# Changing a minibinder against an arachnid peptidyl-tRNA hydrolase

The target is a peptidyl-tRNA hydrolase from Arachnida.

Target sequence: MDEERQAGDGEETPKSPKGRPTKWLPNQHYLEVLLNMGISRNAAVKALYYTGNQGPDFAAAWIFENSDADLDTPLEDIGSLDESDTEEDDAPEVFKMVFVVNMELEMGMGKIAAQVGHAAVGLYRFLLQDEPKYANMLLLWEDYGETKIALRADTTERLLELEKEAKALNLPTYLVQDAGRTQVPAGSNTVLGIMGRLDVVDKVTGGLRLL

Starting binder sequence: SKKREKMVQKMKNTALYMINNGGLHAEAVKRFYKPFVKSGGKAVLAKMTLLQKRKLKDLFRSYGIDVRGFLKLLQN

This is the structural model for those sequences.
């Protein structure tokens, strides 16, 4: 088997060592197993190549999952993949998560930090409950840095107005209400979390000062 | 439409196989990526969970693939 392949047509592989190119070769034992199963030689060679020459079971599974592919044609030279054949980069949609802190409550720094943490976790869990709607936004936000911004609202009334404005723009929100264990009365509205495209969220919170 | 539906299903099956088995031979993954981003990947991704989408993206990135094409498929 190997002697036939050494006389090949001068095909190259991208991972050949220094010197003359080496053509990839299937494991002969695995190939024979696949041939005995009634699989064509071309299909068996392709399957072993694409599944890493690891065994006939992996190759057979690949064949069943690709049964409509043109498996009977010979394996082509795999030496060059054109990784630059994708379209030009467009400006990506950019998303942020913002946390509007209710300054009226006069929470101490440690309380604010905990309430913002609660808002982030609560909003994220809410988004995960409707993956068809939010999954793509979450993946894009994660890959571009998971931007999070803390902002101030001067009063509870303003915070609730901001929640209404965000909902009117179909932005997901999460309003944290304190359990009343520390510093603030039970049911106090402490932090409003909002997530969405930068430009849409800014229509709601763009006039607010940073925390 | 039936021919496209078969292609999308085959792409989905291959993508799920890669996720569940930690990939394929590196050249096979790279060869799969090009038609995935060019013609069927958006339809495949629409049928995947968040976890499956993330695993697939991370898998492509682990092979040194520039995933900007993948990310574009996530945009509306």
């Amino acid at each position: 088997m190997d002697e036939e392949r050494q006389a090949g047509d001068g095909e190259e592989t991208p991972k050949s060592p220094k010197g003359r190119p080496t053509k990839w070769l299937p494991n002969q034992h695995y190939l024979e197993v696949l041939l005995n199963m009634g699989i064509s030689r071309n299909a068996a060679v392709k399957a072993l190549y694409y599944t890493g020459n690891q065994g006939p079971d992996f190759a057979a599974a690949w064949i069943f999952e690709n049964s409509d592919a043109d498996l009977d044609t010979p394996l082509e030279d795999i030496g060059s993949l054109d990784e630059s054949d994708t379209e030009e980069d467009d400006a990506p949609e950019v998303f942020k998560m913002v946390f509007v802190v209710n300054m009226e409550l006069e929470m101490g720094m440690g309380k604010i930090a905990a309430q913002v943490g609660h808002a982030a976790v609560g909003l994220y869990r809410f988004l995960l409950q409707d993956e068809p709607k939010y999954a793509n936004m979450l993946l894009l936000w994660e890959d571009y840095g998971e931007t999070k911004i803390a902002l101030r609202a001067d009063t509870t009334e303003r915070l609730l107005e901001l929640e209404k404005e965000a909902k009117a723009l179909n932005l997901p929100t999460y309003l944290v209400q304190d359990a009343g264990r520390t510093q603030v009365p039970a049911g106090s509205n402490t932090v409003l979390g909002i997530m969405g495209r930068l430009d849409v969220v800014d229509k709601v919170t763009g006039g607010l000062r940073l925390l | 439409s039936k021919k496209r539906e078969k292609m999308v299903q085959k792409m989905k099956n291959t993508a799920l196989y890669m996720i569940n088995n930690g990939g394929l031979h590196a050249e096979a993954v790279k060869r799969f990526y090009k038609p995935f981003v060019k013609s069927g990947g958006k339809a495949v991704l629409a049928k995947m969970t968040l976890l499956q989408k993330r695993k697939l993206k991370d898998l492509f990135r682990s092979y040194g693939i520039d995933v900007r094409g993948f990310l574009k498929l996530l945009q509306n």

All structures and binding effects described here are predicted by computation, and none has been measured.

## Binder helices 3 and 4 and the tail

Is the K6N+L50K mutant a worse binder than the starting design?

Prediction: Yes, it is expected to bind far worse. Binder position 6, in helix 1, has no stable target contact as either residue. In helix 3, Leu50 rests against the target's Glu131, Ala135 and Leu139. Lys50 adds a hydrogen bond to target Tyr124 and a salt bridge to Glu142, but lies among nonpolar side chains. Partly burying a charge may cost more than those bonds repay, though the two changes are not separated here. The starting design remains the current lead.

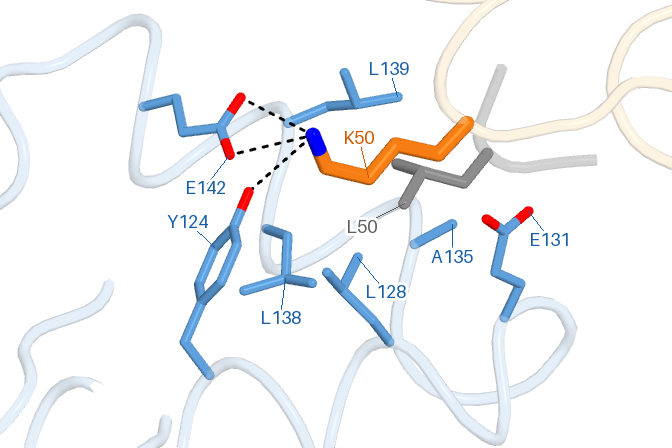
L50K, with the old side chain in gray, the new one in orange and target residues, including Tyr124, Leu139 and Glu142, in blue. In every panel, a dashed line is a polar contact in that particular model; the text goes by what most predictions agree on, which may be fewer bonds.

Does the binder attach to the target better after L74V?

Prediction: No, it is modelled to attach less well, and the change is dropped. In helix 4, Val74 keeps leucine's backbone hydrogen bond to target Asn136 and its packing against Asn136, Leu139 and Leu140. The binder shifts, however, and the shorter side chain may fill this patch less snugly.

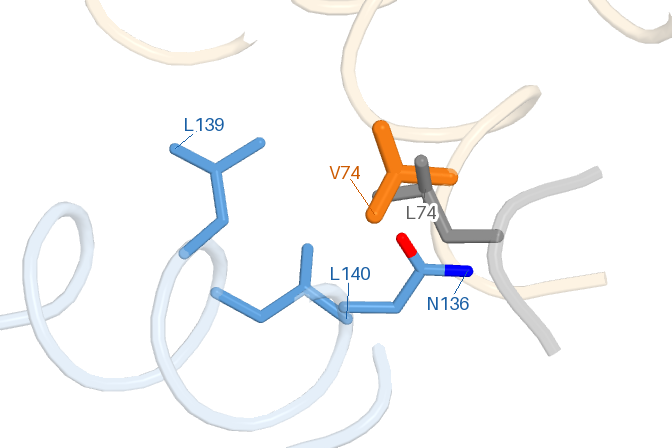
L74V beside target Asn136, Leu139 and Leu140.

Does the Q75N mutant bind more tightly than the current lead?

Prediction: Yes, tighter binding is expected. In the binder's tail, Gln75 lies against target Pro92 and Leu140. Asn75, shorter by a methylene group, contacts Pro92 and Glu93 and hydrogen-bonds to the backbone of Ala91 and Glu93. Its amide seems better placed to meet this target loop. Q75N is carried forward.

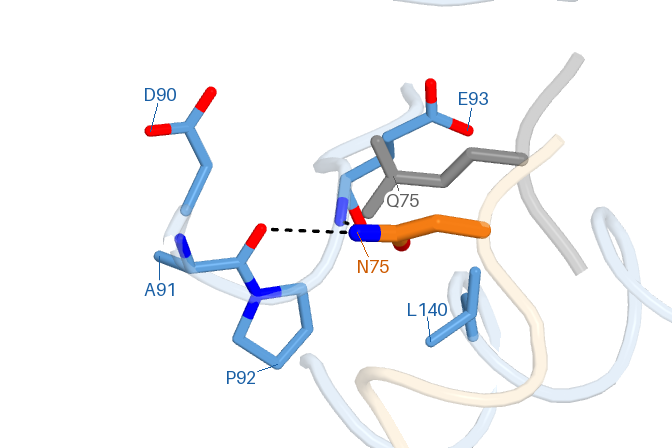
Q75N with target Asp90 through Glu93 and Leu140.

After R68L, does binding go down?

Prediction: No, computed binding stays about level. Arg68 in binder helix 4 touches target Ala91 and Pro92, while Leu68 touches only Pro92. The binder shifts, bringing helix 1 against target Gly38 and Phe64, which may offset the loss. The current lead keeps Arg68.

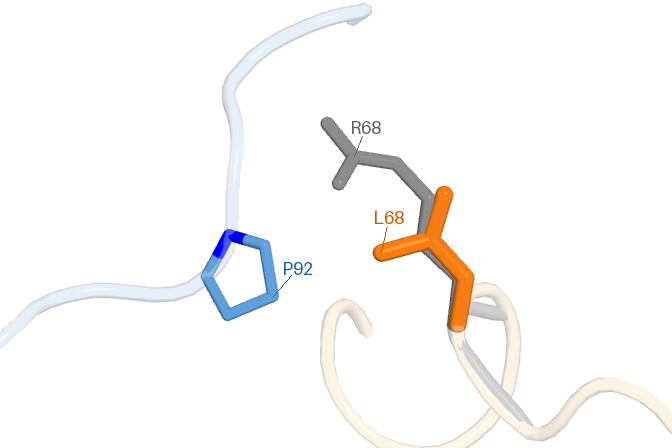
R68L near target Pro92, with the old binder laid onto the new pose.

In which direction does L50V+L74I push binding?

Prediction: Sharply downward, so neither change is kept. Binder Leu50 sits against target Ala135 and Leu138, and binder Leu74 against Asn136, Leu139 and Leu140. The mutant cannot be placed reliably, so its contacts are unknown. Both replacements branch next to the backbone, which generally suits helices less well, but the loss cannot be assigned to either alone.

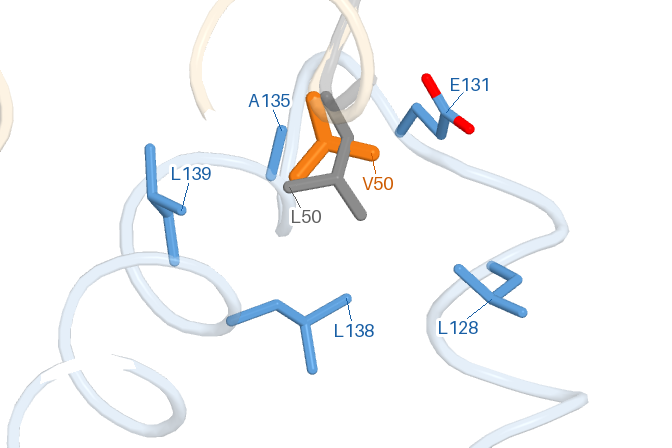
L50V laid onto the earlier pose, near target Ala135, Leu138 and Leu139.

What does L50K alone do to binding?

Prediction: It impairs modelled binding, and Leu50 stays. Binder Lys50 still contacts target Ala135 and Leu138 and adds a salt bridge to Glu142, but loses the backbone hydrogen bond to Glu131. Binder Lys57 also loses its packing against target Leu139 and Asp143. Lysine's hydrocarbon stem appears to be an imperfect substitute for leucine, even when its charge finds a partner.

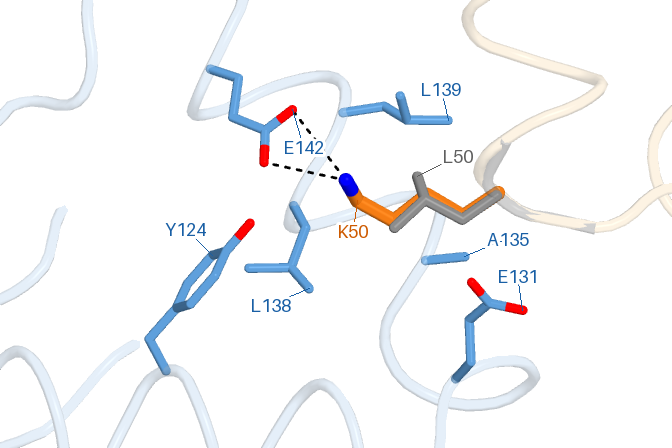
L50K near target Ala135, Leu138 and Glu142, with the old binder laid onto the new pose.

Is the K57W+K72T mutant a worse binder than the current lead?

Prediction: Yes, it is expected to bind worse and is set aside. In binder helix 3, Trp57 still touches target Asp143 but cannot form lysine's salt bridge, and binder Arg61 loses its bridge to Asp143 too. In helix 4, Thr72 meets target Asp90 where Lys72 met Pro92. The lost charge pairs are a plausible cause, although K72T may contribute.

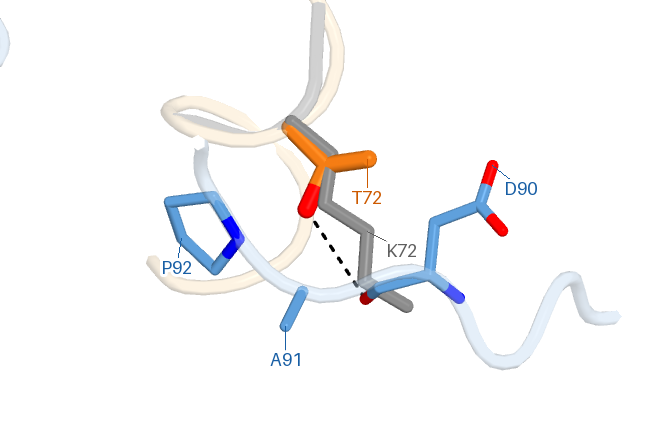
K72T beside target Asp90, Ala91 and Pro92, with the old binder laid onto the new pose.

Does the binder attach better after N75F?

Prediction: No, it is computed to attach less well. Binder Phe75 lies against target Pro92, Glu93 and Leu140, but its ring cannot supply asparagine's hydrogen bonds to the loop backbone. Binder Arg68 and Leu71 also lose contact with that loop. Added nonpolar surface apparently does not replace those bonds, and Asn75 stays.

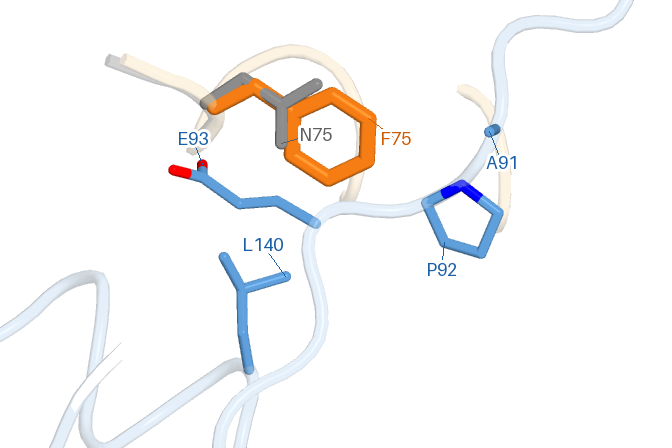
N75F with target Ala91, Pro92, Glu93 and Leu140, the old binder overlaid on the new pose.

Does the R54E+K72R mutant bind more tightly than the current lead?

Prediction: No, modelled binding is far weaker, and both changes are discarded. Arg54 in binder helix 3 forms a salt bridge with target Glu142. Glu54 keeps the contact with target Leu139 but puts a negative charge beside Glu142. Meanwhile, binder position 72 moves from target Pro92 to Asp90. Repulsion is a likely explanation, though this pair does not isolate it.

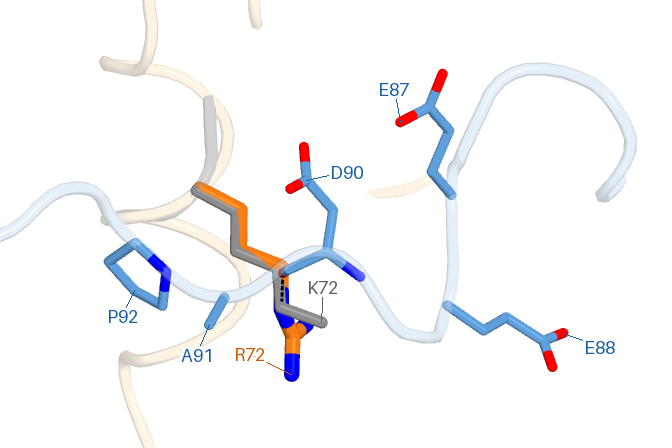
K72R near target Glu87, Asp90 and Pro92, with the old binder laid onto the new pose.

Does binding go down after L50N?

Prediction: Yes, it is expected to fall steeply, so Leu50 is retained. No dependable bound arrangement emerges for this mutant. Asparagine is small and polar, and probably cannot cover target Ala135 and Leu138 as the binder's leucine does.

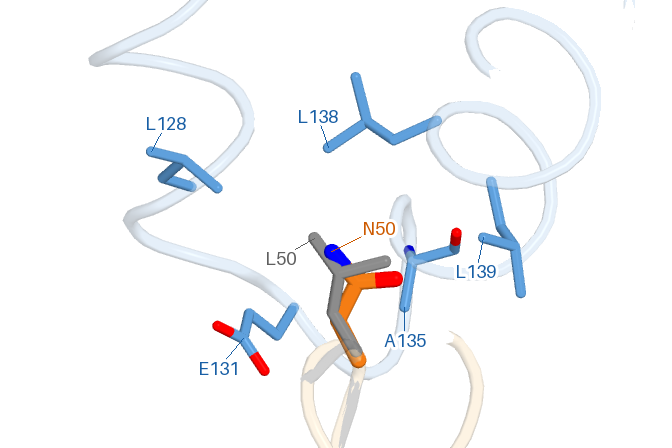
L50N laid onto the earlier pose, near target Ala135, Leu138 and Leu139.

In which direction does K72H push binding?

Prediction: Downward, leaving the current lead in place. Binder His72 gives up lysine's contact with target Pro92 to touch Asp90 and hydrogen-bond to its backbone. Binder Arg68 loses target Ala91 and Pro92 as well. New contacts appear at target Met37 and Asp57, but seem not to compensate for the reduced packing around the proline.

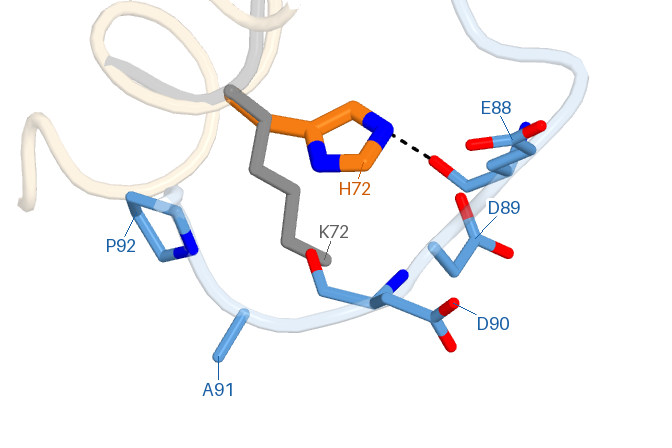
K72H beside target Glu88 through Pro92, with the old binder laid onto the new pose.

What does N75G do to binding?

Prediction: It greatly impairs computed binding and is dropped. Without a side chain, binder Gly75 only grazes target Glu93 and Leu140, and the hydrogen bonds to Ala91 and Glu93 disappear. Glycine may also make the tail floppier. Taken with glutamine and phenylalanine, this suggests that both reach and polarity matter here.

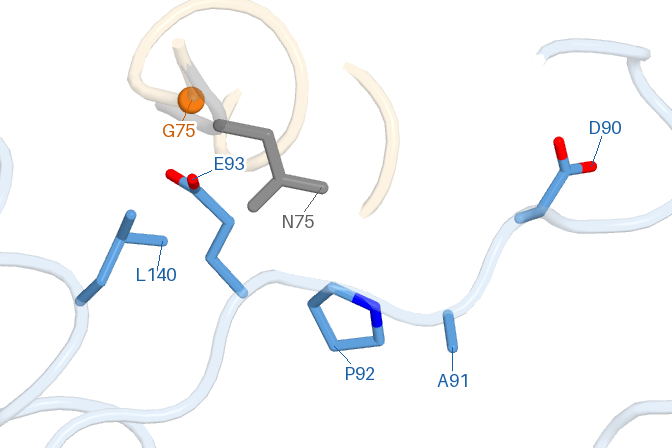
N75G with target Asp90 through Glu93 and Leu140.

Is the L50D+L74Y mutant a worse binder than the current lead?

Prediction: Yes, it is expected to bind far worse, and both leucines stay. The binder adopts a different pose in which neither new residue holds a stable contact, losing the packing and backbone hydrogen bonds along target Glu131 to Leu140. Aspartate's charge and tyrosine's bulk could each disrupt this largely nonpolar patch.

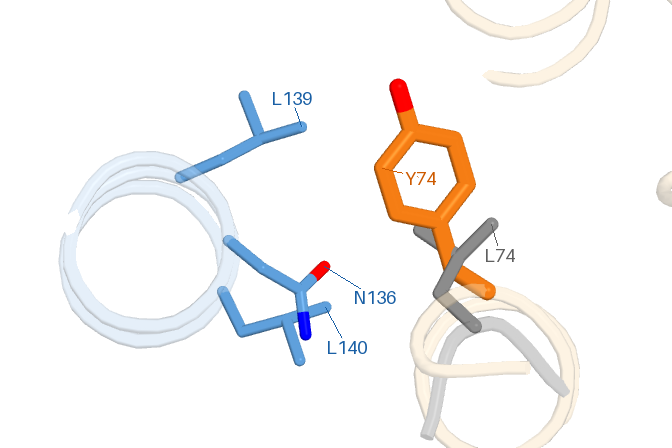
L74Y with target Asn136, Leu139 and Leu140, the old binder overlaid on the new pose.

Does the binder attach better after K72L?

Prediction: Yes, it is modelled to attach better. Binder Leu72 spreads across target Asp90, Ala91 and Pro92, where lysine touches only Pro92, and binder Arg68 gains a hydrogen bond to the Asp90 backbone. Although the loop is acidic, its alanine and proline offer nonpolar surface that leucine seems to suit. Threonine, arginine and histidine all meet Asp90 but lose Pro92. K72L joins Q75N in the current lead.

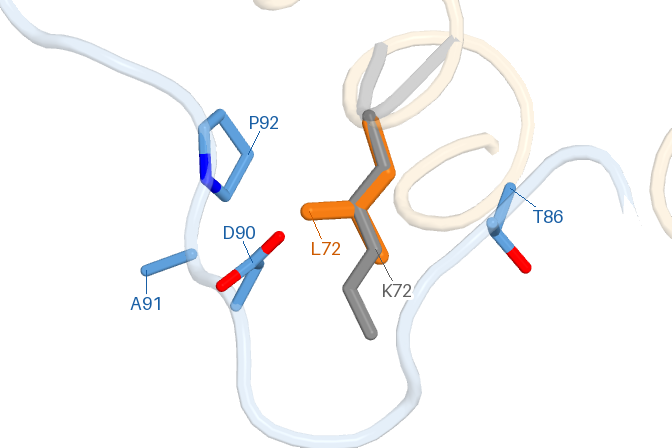
K72L beside target Asp90, Ala91 and Pro92, with the old binder laid onto the new pose.

## Binder helix 2 and the preceding loop

Does the H25V+G41S mutant bind more tightly than the current lead?

Prediction: No, far weaker binding is expected, and neither change is kept. The binder's loop residue His25 rests against target Gln54 and Phe58, while Gly41 in helix 2 makes a backbone hydrogen bond to target Asp85. The mutant's placement is too uncertain for contacts to explain the loss.

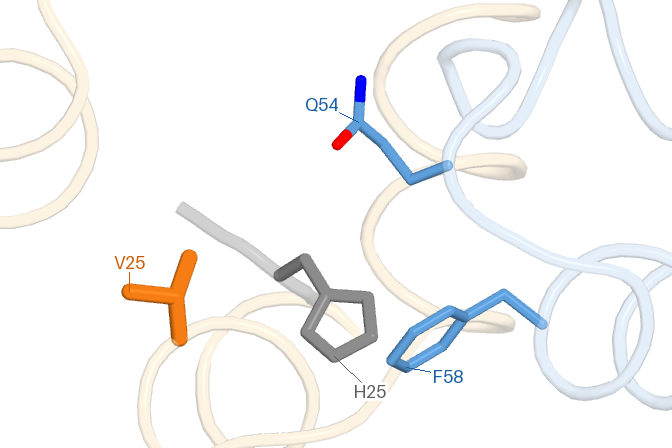
H25V laid onto the earlier pose, beside target Gln54 and Phe58.

After H25S, does binding go down?

Prediction: No, computed binding stays roughly level. Binder Ser25 gives up target Gln54 and Phe58 without finding a lasting partner, so those contacts appear dispensable in this design. The previous mutant's decline may therefore stem from valine itself, from G41S or from their combination. The current lead keeps His25.

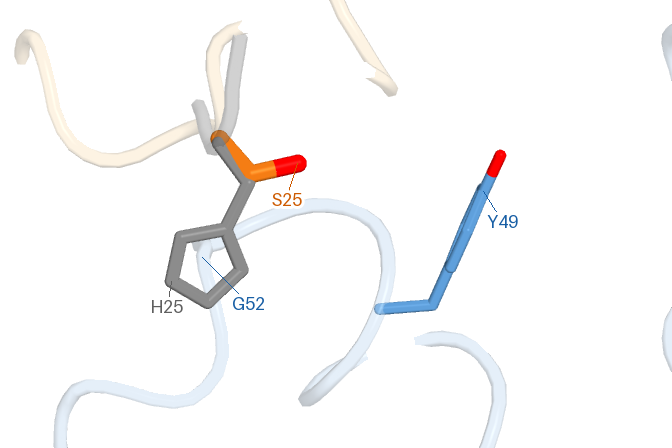
H25S with target Tyr49 and Gly52, the old binder overlaid on the new pose.

In which direction does P35A+G40L push binding?

Prediction: Upward, and both changes enter the current lead. In binder helix 2, Pro35 has no stable target contact, whereas Ala35 sits against target Phe64. Binder Leu40 loses glycine's backbone hydrogen bond to target Asp85 and only brushes Ala69. As the pose shifts, binder Met18 reaches target Asp57. Replacing proline and glycine with residues that favor helices may steady helix 2, but neither change can be credited alone.

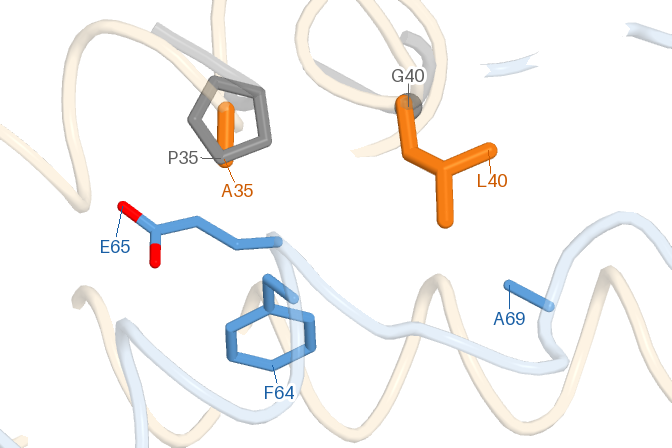
P35A+G40L near target Phe64, Glu65 and Ala69, with the old binder laid onto the new pose.

## The target patch around Ala135

What does L50F do to binding?

Prediction: It leaves modelled binding essentially unchanged, so Leu50 stays. Binder Phe50 preserves the backbone hydrogen bond to target Glu131 and the packing against Ala135, Leu138 and Leu139, and extends to Leu128. The patch seems to accept a larger nonpolar group without rewarding it.

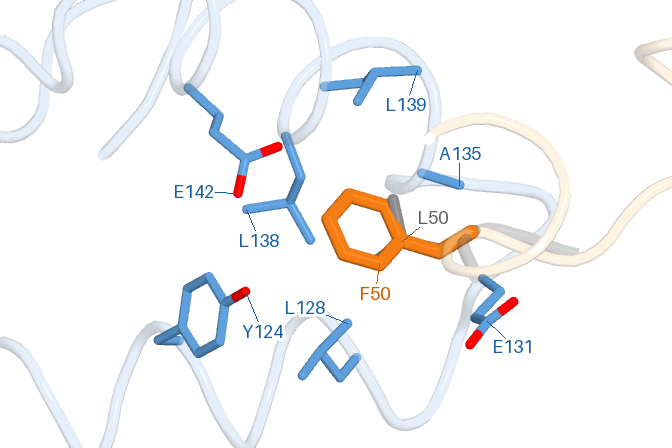
L50F among target Leu128, Glu131, Ala135, Leu138 and Leu139.

## The whole interface

The best design carries P35A+G40L+K72L+Q75N and is predicted to bind far better than the start, with a confidently modelled interface.

Final binder sequence: SKKREKMVQKMKNTALYMINNGGLHAEAVKRFYKAFVKSLGKAVLAKMTLLQKRKLKDLFRSYGIDVRGFLLLLNN

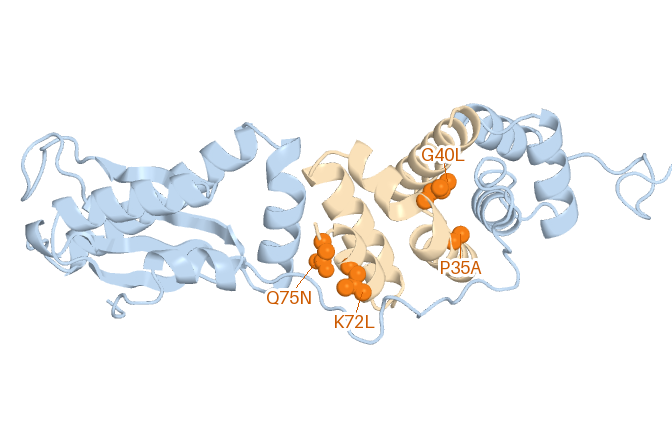
The final complex, with the target pale blue, the binder pale orange and side chains that differ from the start as orange spheres.

Along the target's helical surface from Ala135 to Leu140, the predictions favor sizeable nonpolar side chains: leucine or phenylalanine at binder position 50 and leucine at 74. Beside them, they favor positive charges, with binder Arg54 facing target Glu142 and binder Lys57 and Arg61 facing Asp143, although that evidence comes from paired changes.

At the target's Asp90 to Glu93 loop, they favor leucine at binder position 72 to cover the nonpolar surface and asparagine at 75 to hydrogen-bond to the backbone. Binder helices 1 and 2 cover target Met37, Phe58 and Phe64 in the final model, and here Ala35 and Leu40 are favored together over proline and glycine.

The predictions argue against polar or charged residues at binder position 50, valine at 74, histidine at 72 and loss of the amide at 75. Less directly, they also argue against removing or reversing the positive charges that face target Glu142 and Asp143.